# Reshaping a nanobody against a Rhodothermales prolyl isomerase

The starting design is a 113-residue nanobody modelled against the strands and neighbouring loops of a peptidyl-prolyl cis-trans isomerase from Rhodothermales. All structures and outcomes here are computed predictions, untested by experiment.

Target sequence: MRKSLFLLPLLLLFAACDATDSDVASANSTVTVNYTGTLEDGTVFDQAQGATFNLAQTIPGFRDGVAGMRIGEQRTFVVPPEQGYGAQGVPGTIPPNATLTFEVELVDVL

Starting nanobody: EVQLVESGGGVVQPGGSLRLSCVASRIDVSNRAVAWYRQTPGNQRDWLATINPYGNTYYADSVKGRFTVSRDNAKNTVYLQMNSLRPEDTALYYCRDILLGYWGQGTLVTVSS

The two are predicted to dock like this:
């Protein structure tokens, strides 16, 4: 038995047989994610492990940044203020006109 | 879907206290930023308080010393304890997870004699 070949062929076979769209998040998907949101100065303003929510309920920049990700994918994307918290920000947490950086791992699409 | 639902509003006399609740469903509020706002007729929503992912709290000057935000992870609930209430605190109160782009229905607080 070739143990390295056993692992590789098994993973490839399952990936080749699965429907590709079921593993891809859309803007309306309910997803489970791990993520960190940071300000331009590197300050973490939000983070979660295993958070489940519908992307349509999130700020536009997060929704659009996660849409199109596959399960297991990690993605870093930048959210301009008009797709985030705008000129008002969230006092104490998000300054006015903040550009945000999100690092997201897509754990599941439900 | 995900919801944060405000409750605990009511009518109180000046100097009174209320505790508002923000109960989350289908999202875990532990280690998340949640903020409280209020809105009076004809005005935009005003930020009042935030509890950040690490449990640190921030307050608008207008409520500092009178309002306290806290979180009970076992109940998946964020609270706003409001003490020494004044007529100008009369408003519709909202909680919001900062990542979510929706506002709930809010809970009405009326401070009058």
């Amino acid at each position: 038995m070739r143990k390295s070949l056993f692992l590789l062929p098994l993973l490839l076979l399952f990936a080749a047989c699965d429907a590709t769209d079921s593993d891809v998040a859309s803007a309306n998907s309910t997803v489970t994610v791990n993520y960190t949101g940071t300000l331009e100065d590197g300050t973490v303003f939000d983070q979660a492990q295993g958070a489940t929510f519908n992307l349509a309920q999130t700020i536009p920049g997060f929704r659009d940044g996660v849409a199109g990700m596959r399960i297991g994918e990690q993605r870093t994307f930048v959210v301009p203020p008009e797709q985030g918290y705008g000129a008002q920000g969230v006092p104490g947490t998000i300054p006015p006109n903040a550009t945000l950086t999100f690092e997201v791992e897509l754990v599941d699409v439900l | 879907e995900v919801q944060l639902v405000e409750s605990g509003g009511g009518v109180v006399q000046p100097g009174g206290s209320l505790r508002l609740s923000c109960v989350a469903s289908r999202i875990d509020v532990s280690n998340r930023a949640v903020a409280w706002y209020r809105q009076t007729p004809g005005n935009q929503r005003d930020w009042l308080a935030t509890i950040n992912p690490y449990g640190n709290t921030y307050y608008a000057d207008s409520v500092k010393g009178r309002f306290t935000v806290s979180r009970d992870n076992a109940k998946n609930t964020v609270y706003l304890q409001m003490n020494s209430l004044r007529p100008e605190d009369t408003a519709l109160y909202y909680c919001r997870d900062i990542l979510l782009g929706y506002w709930g229905q809010g809970t009405l607080v009326t401070v009058s004699s």

Numbering runs sequentially along each chain, without an antibody scheme. In the binder's CDR3, L99 nestles among target Y35, F53, T58, I59, F62 and F102, while I98 lies against target F45, Y85 and V90. From CDR1, R32 reaches target Y35 and D46, and from CDR2, P53 rests on the target's F45–Q47 strand. This design is the current lead until a mutant outperforms it.

## G101D

Q: Binder G101, in CDR3, shares a backbone hydrogen bond with target Q57. What does aspartate do here?

A: Predicted affinity increases, and this mutant becomes the current lead. The bond persists, while binder Y102 eases away from target Q57. No new contact explains the gain; a residue less flexible than glycine may steady the loop.

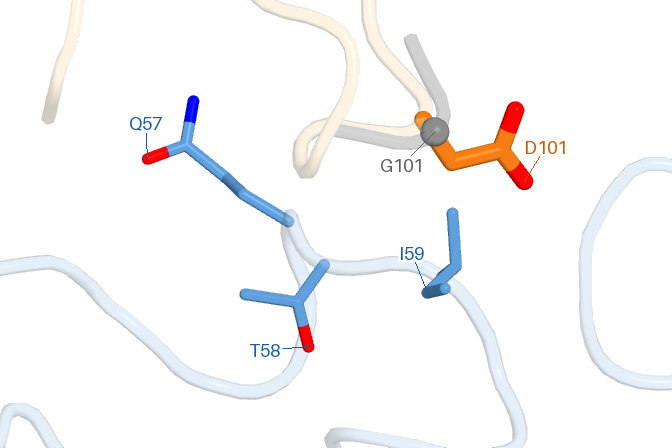
G101D beside target Q57, T58 and I59, with the old side chain in gray, the new in orange and target residues in blue. Throughout, dashed lines are the polar contacts of just the one model drawn; the text counts only contacts that most of the models share.

## D101L

Q: Binder D101 holds target Q57 through its backbone. What if it becomes leucine?

A: Computed binding is about the same, so aspartate stays. Leucine keeps the bond and adds contact with target Q57, T58 and I59. Apparently neither the negative charge nor the extra packing is decisive.

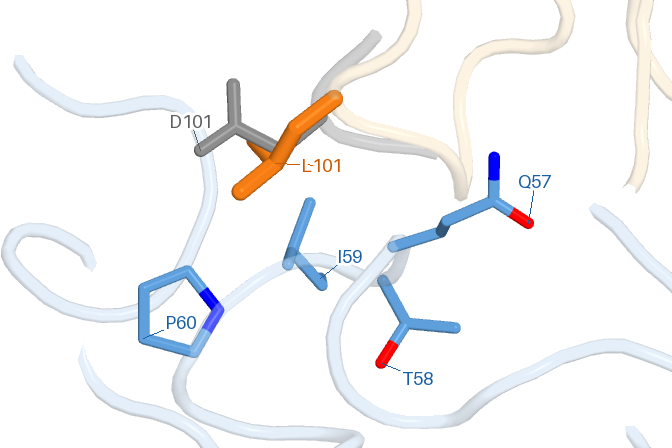
D101L with target Q57, T58, I59 and P60.

## Y58K and I98V

Q: Binder Y58 rests on target G92, while binder I98 touches target Y85, V90 and I94. How do lysine and valine fare?

A: The mutant comes out far behind in the prediction. K58 still meets target G92, and V98 retains a backbone hydrogen bond to target Y85 but no longer reaches I94. Valine may underfill this hydrophobic patch, though lysine could share the blame.

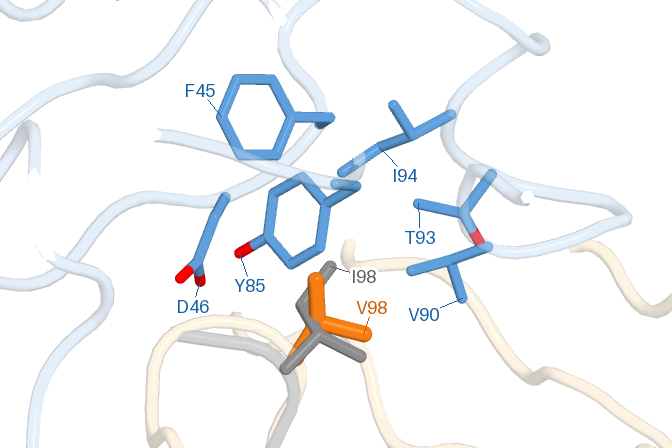
I98V among target residues including Y85, V90 and I94.

## Y58A

Q: What happens when binder Y58, lying against target G92, is trimmed to alanine?

A: Predicted affinity holds roughly level, and the current lead stands. Alanine still touches target G92, so the ring seems dispensable. That casts suspicion on I98V in the previous pair, without clearing lysine.

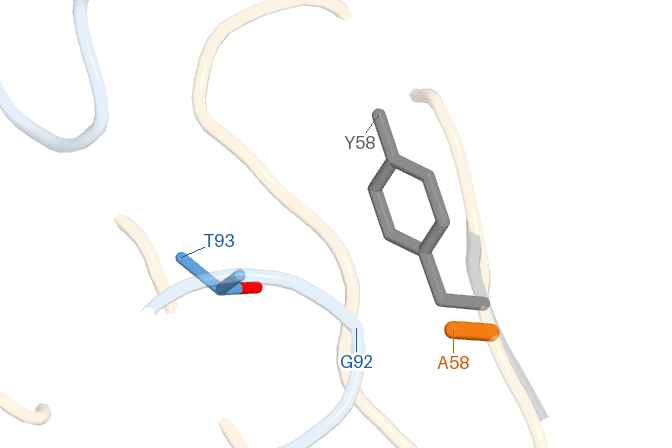
Y58A next to target G92 and T93.

## I98T and D101N

Q: Binder I98 meets target Y85, V90 and I94, and binder D101 bonds to target Q57. What follows from threonine and asparagine?

A: Computed binding goes down sharply. Both positions keep their backbone hydrogen bonds, but T98 loses target I94. Elsewhere, binder T50 gains a bond to target P91 and binder V2 loses one to target Q57. A small, polar threonine plausibly suits the hydrophobic patch poorly, although its effect is not isolated.

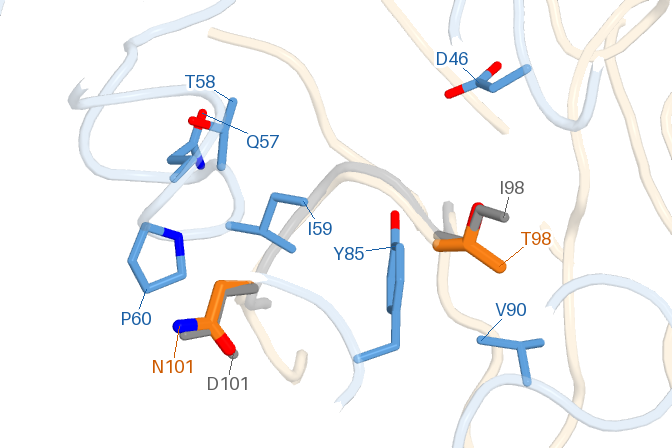
I98T and D101N with target residues including Q57, Y85 and V90.

## P53A and R96I

Q: Binder P53 covers target F45, D46 and Q47, while binder R96 grazes target I59 and Y85. What do alanine and isoleucine bring?

A: The pair is expected to reduce affinity. Neither new residue holds a steady contact, and binder I98 slips off target Y85 and I94. Either replacement could be responsible; R96 may help position CDR3.

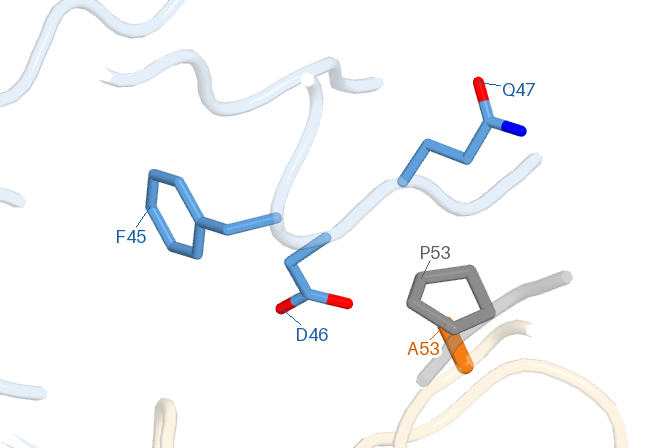
P53A opposite target F45, D46 and Q47.

## D101G and Y102A

Q: Binder D101 bonds to the backbone of target Q57, a residue that binder Y102 only brushes. What if they become glycine and alanine?

A: This mutant underperforms in silico by a wide margin. Those contacts survive, though binder L100 loses target T58. Restoring glycine undoes the earlier gain, and removing the adjacent ring may loosen the loop further.

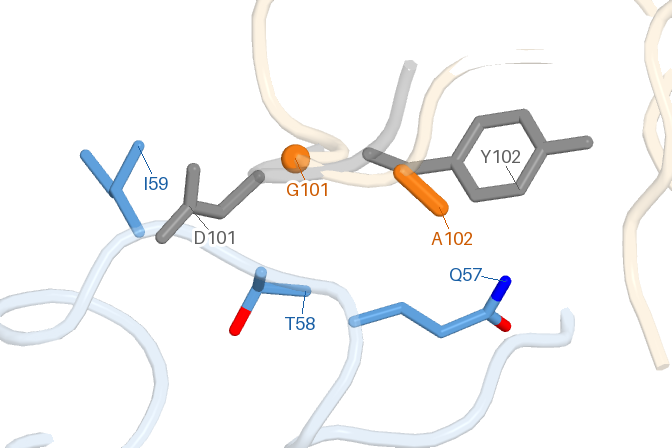
D101G and Y102A near target Q57, T58 and I59.

## R32G and Y102F

Q: Binder R32 hydrogen-bonds to target Y35, and binder Y102 skims target Q57. How does a glycine and phenylalanine pair compare?

A: Predicted affinity decreases. Binder F102 settles against target Q57, but G32 cannot make arginine's bond, and binder I98 and L100 both lose packing. The missing arginine is a plausible, unproven cause.

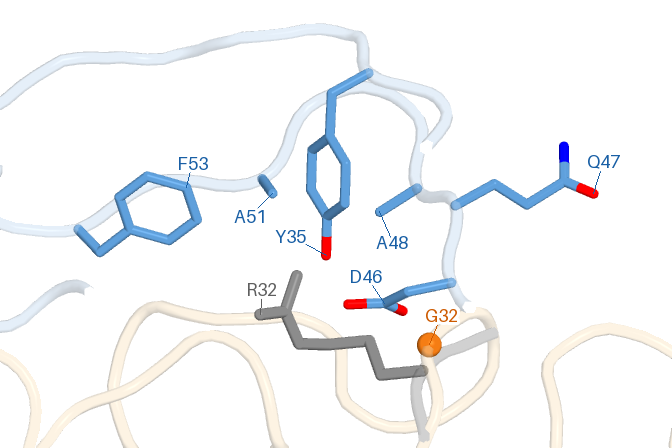
R32G with target residues including Y35, D46 and Q47.

## N31V and D101Y

Q: Binder N31, in CDR1, lightly touches target D46 and Q47, while binder D101 bonds to target Q57. What about valine and tyrosine?

A: Computed binding goes down steeply. V31 makes only glancing contacts and Y101 keeps the backbone bond. Binder Y54 gains a hydrogen bond to target Q47, while binder I98 loses target I94. These shifts do not readily explain so large a drop.

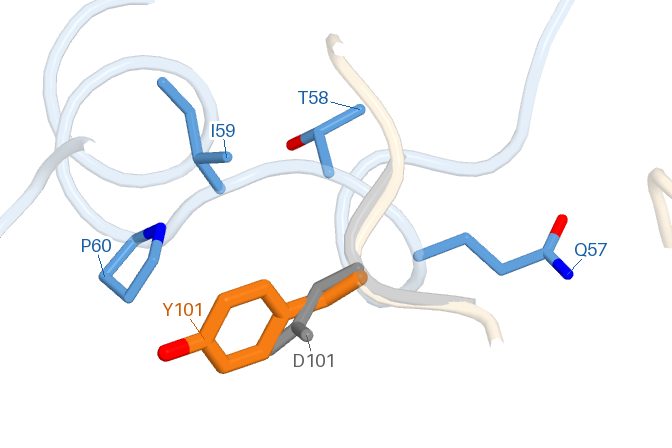
D101Y alongside target Q57, T58, I59 and P60.

## N31G and N52I

Q: Binder N31 brushes target D46 and Q47, and binder N52, in CDR2, has no steady partner. What do glycine and isoleucine change?

A: Together they are expected to enhance affinity, and both enter the current lead. G31 forms a backbone hydrogen bond with target Q47, I52 leans on target F45, and binder P53 now reaches target V44. Glycine may let the backbone approach the strand while isoleucine covers an aromatic ring, but their contributions are not separated.

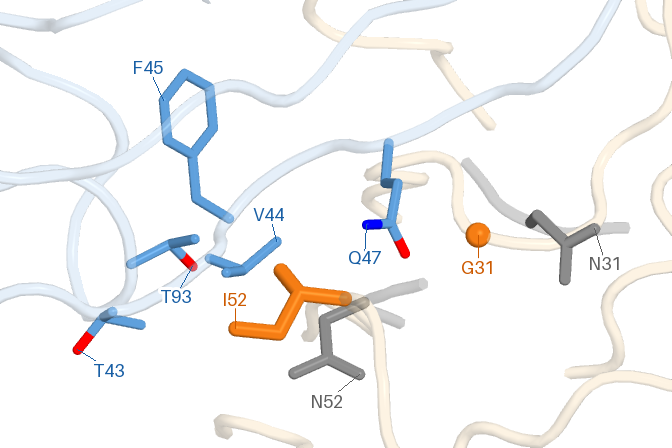
N31G and N52I with target residues including V44, F45 and Q47.

## S30A and R32K

Q: Binder S30 grazes target Q47, and binder R32 bonds to target Y35. How do alanine and lysine perform?

A: The prediction is essentially a tie, so neither is kept. K32 preserves the bond and adds a salt bridge with target D46. Either long, positive side chain seems able to serve here.

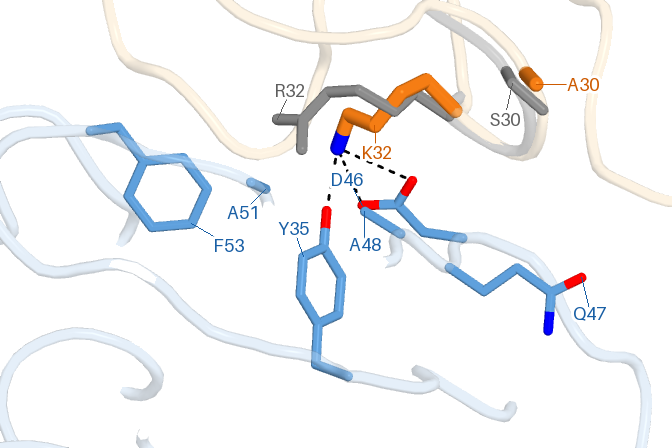
S30A and R32K near target residues including Y35, D46 and Q47.

## S30R

Q: Binder S30 makes only slight contact with target Q47. What does a long arginine do?

A: Computed binding hardly moves, and the current lead is unchanged. R30 merely skims target Q47 and A48, suggesting a tolerant position at the rim.

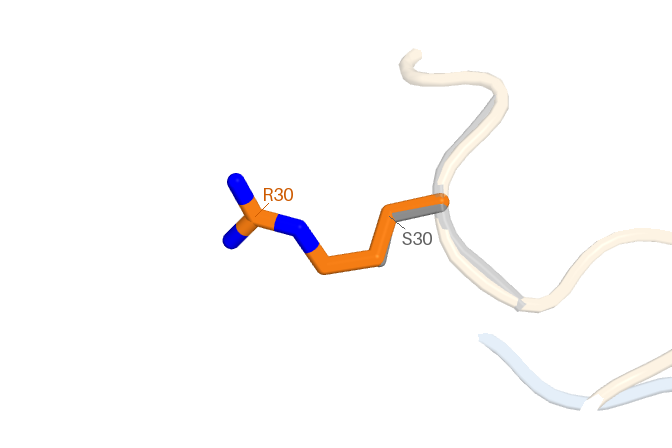
S30R, with no target residue near enough to be drawn.

## L100P

Q: Binder L100 lies against target F53. What happens with proline in this part of CDR3?

A: It comes out behind in the prediction. P100 touches target F53, Q57 and T58, but neighbouring binder L99 loses its backbone hydrogen bond with target I59. Proline's ring probably distorts the loop, costing more than the added contacts return.

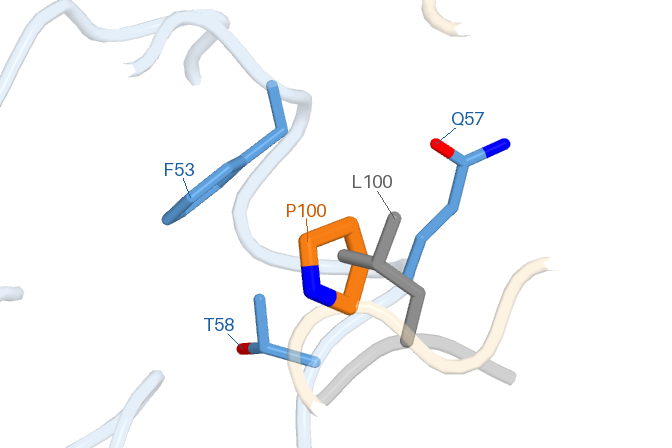
L100P against target F53, Q57 and T58.

## R26Y and L99D

Q: Binder R26 brushes target T52. Binder L99 sits among target Y35, F53, I59, F62 and F102. What comes of tyrosine and aspartate?

A: Predicted affinity decreases greatly, and the nanobody adopts a different pose. Y26 has no steady contact, while D99 touches only target I59 and Y85. Burying a charge among hydrophobic side chains is costly, making L99D the likelier cause.

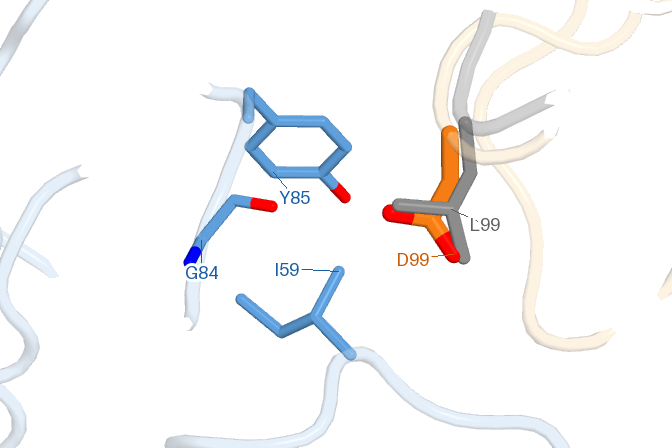
L99D near target I59, G84 and Y85, with the old binder laid onto the new pose.

## P53A

Q: Binder P53 now spans target V44 through Q47. What does alanine do on its own?

A: The mutant runs about even in silico, and proline stays. A53 touches target V44 and D46 and forms a backbone hydrogen bond with target F45, perhaps offsetting lost packing. This points toward R96I in the earlier pair, although the current lead has since changed.

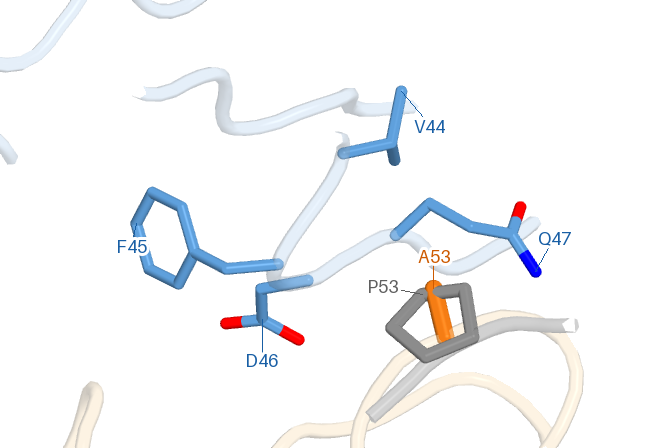
P53A along target V44, F45, D46 and Q47.

## S30R and I98L

Q: Binder S30 skims target Q47, while binder I98 now contacts target Y85 and I94. How do arginine and leucine fare together?

A: The mutant outperforms the current lead in silico and takes its place, with both replacements. R30 remains peripheral. L98 keeps the backbone bond to target Y85 and lies against target Y85 and V90. Since S30R alone was neutral, leucine probably supplies the gain, through shape rather than size. Contact with target I94 appears unnecessary.

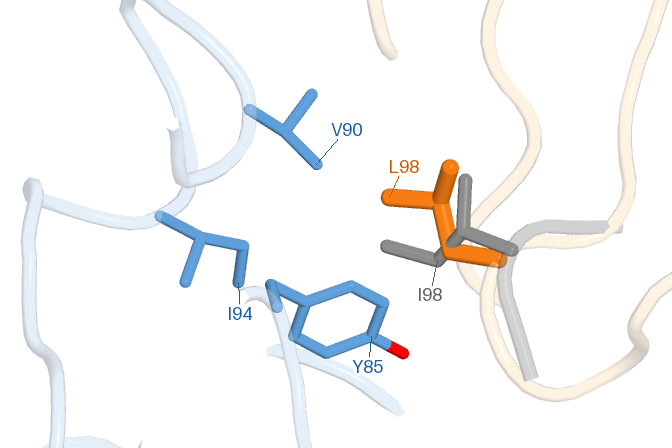
I98L beside target Y85, V90 and I94.

## G31S and A33Y

Q: Binder G31 and A33 make backbone hydrogen bonds to target Q47 and D46, respectively. What if they grow into serine and tyrosine?

A: The pair is expected to reduce affinity substantially. Both bonds disappear, and Y33 meets target F45 and D46 while binder I52 loses target F45. Added bulk probably pushes CDR1 off the strand, despite some new contacts elsewhere.

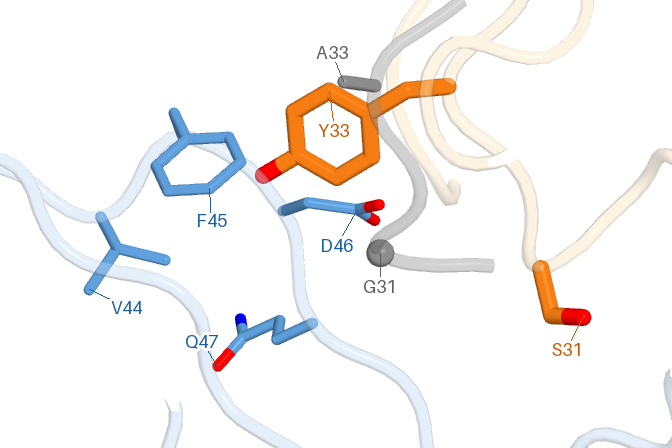
G31S and A33Y facing target V44, F45, D46 and Q47.

## R96H and L98V

Q: Binder R96 grazes target Y85, and binder L98 rests on target Y85 and V90. What is the effect of histidine and valine?

A: Computed binding goes down a long way. H96 has no steady contact, and V98 keeps leucine's partners, so the contacts explain little. Valine may fill the space less well, or arginine may support the loop.

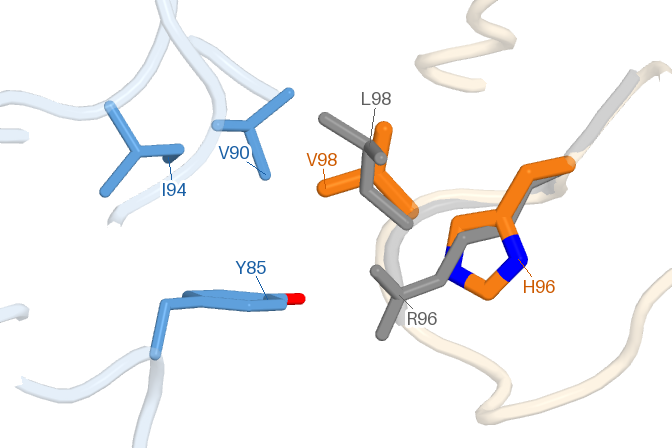
R96H and L98V near target Y85, V90 and I94.

## G31L

Q: Binder G31 pairs with the backbone of target Q47. How does leucine compare?

A: It underperforms in silico, so glycine remains. L31 keeps the bond and adds packing against target Q47, leaving no lost contact to blame. The backbone shape needed here may come more easily to glycine.

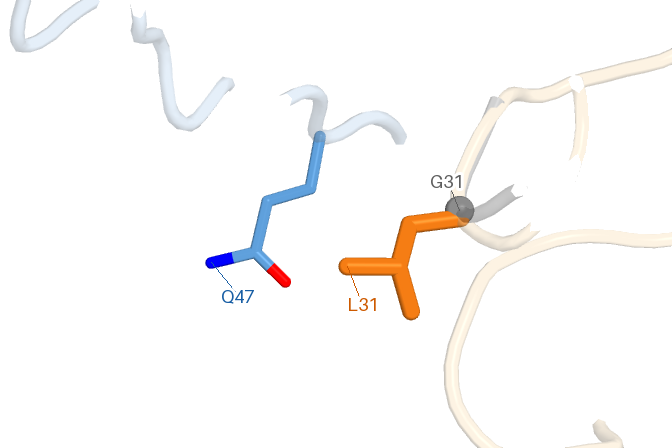
G31L next to target Q47.

## The final design and what this target wants

The best design carries S30R, N31G, N52I, I98L and G101D. It comes out far ahead of the start in the prediction, with a confidently modelled interface.

Final nanobody: EVQLVESGGGVVQPGGSLRLSCVASRIDVRGRAVAWYRQTPGNQRDWLATIIPYGNTYYADSVKGRFTVSRDNAKNTVYLQMNSLRPEDTALYYCRDLLLDYWGQGTLVTVSS

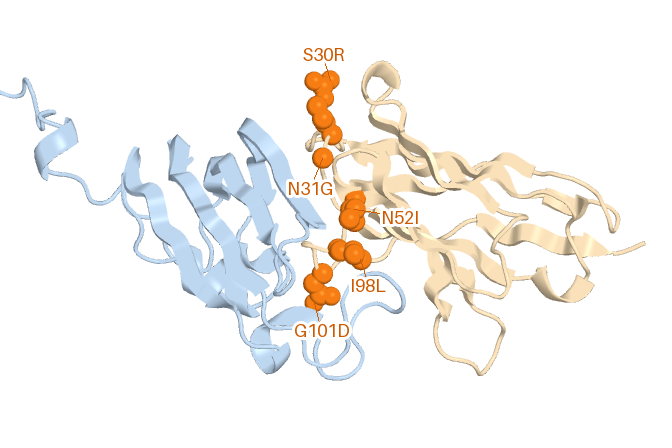
The final complex, with the target in pale blue, the binder in pale orange and side chains that differ from the start as orange spheres.

The predictions favor a hydrophobic CDR3 anchor: leucine at binder position 99 in the target's aromatic pocket, and leucine at 98 against target Y85 and V90. Backbone hydrogen bonds to target Q57, I59 and Y85 hold this loop, with aspartate or leucine serving about equally at 101.

Along the target's F45–Q47 strand, they favor a close approach, with small binder residues G31 and A33, hydrophobic I52, and arginine or lysine at 32 reaching target Y35. Binder position 30 is permissive, and 53 and 58 accept alanine.

The predictions disfavor proline at binder position 100 and leucine at 31. Paired replacements also argue, less directly, against charge at 99, shorter side chains at 98, bulk at 33, glycine at 32 and replacing R96. Extra contacts alone do not reliably raise predicted affinity; side-chain shape and backbone fit seem to matter more.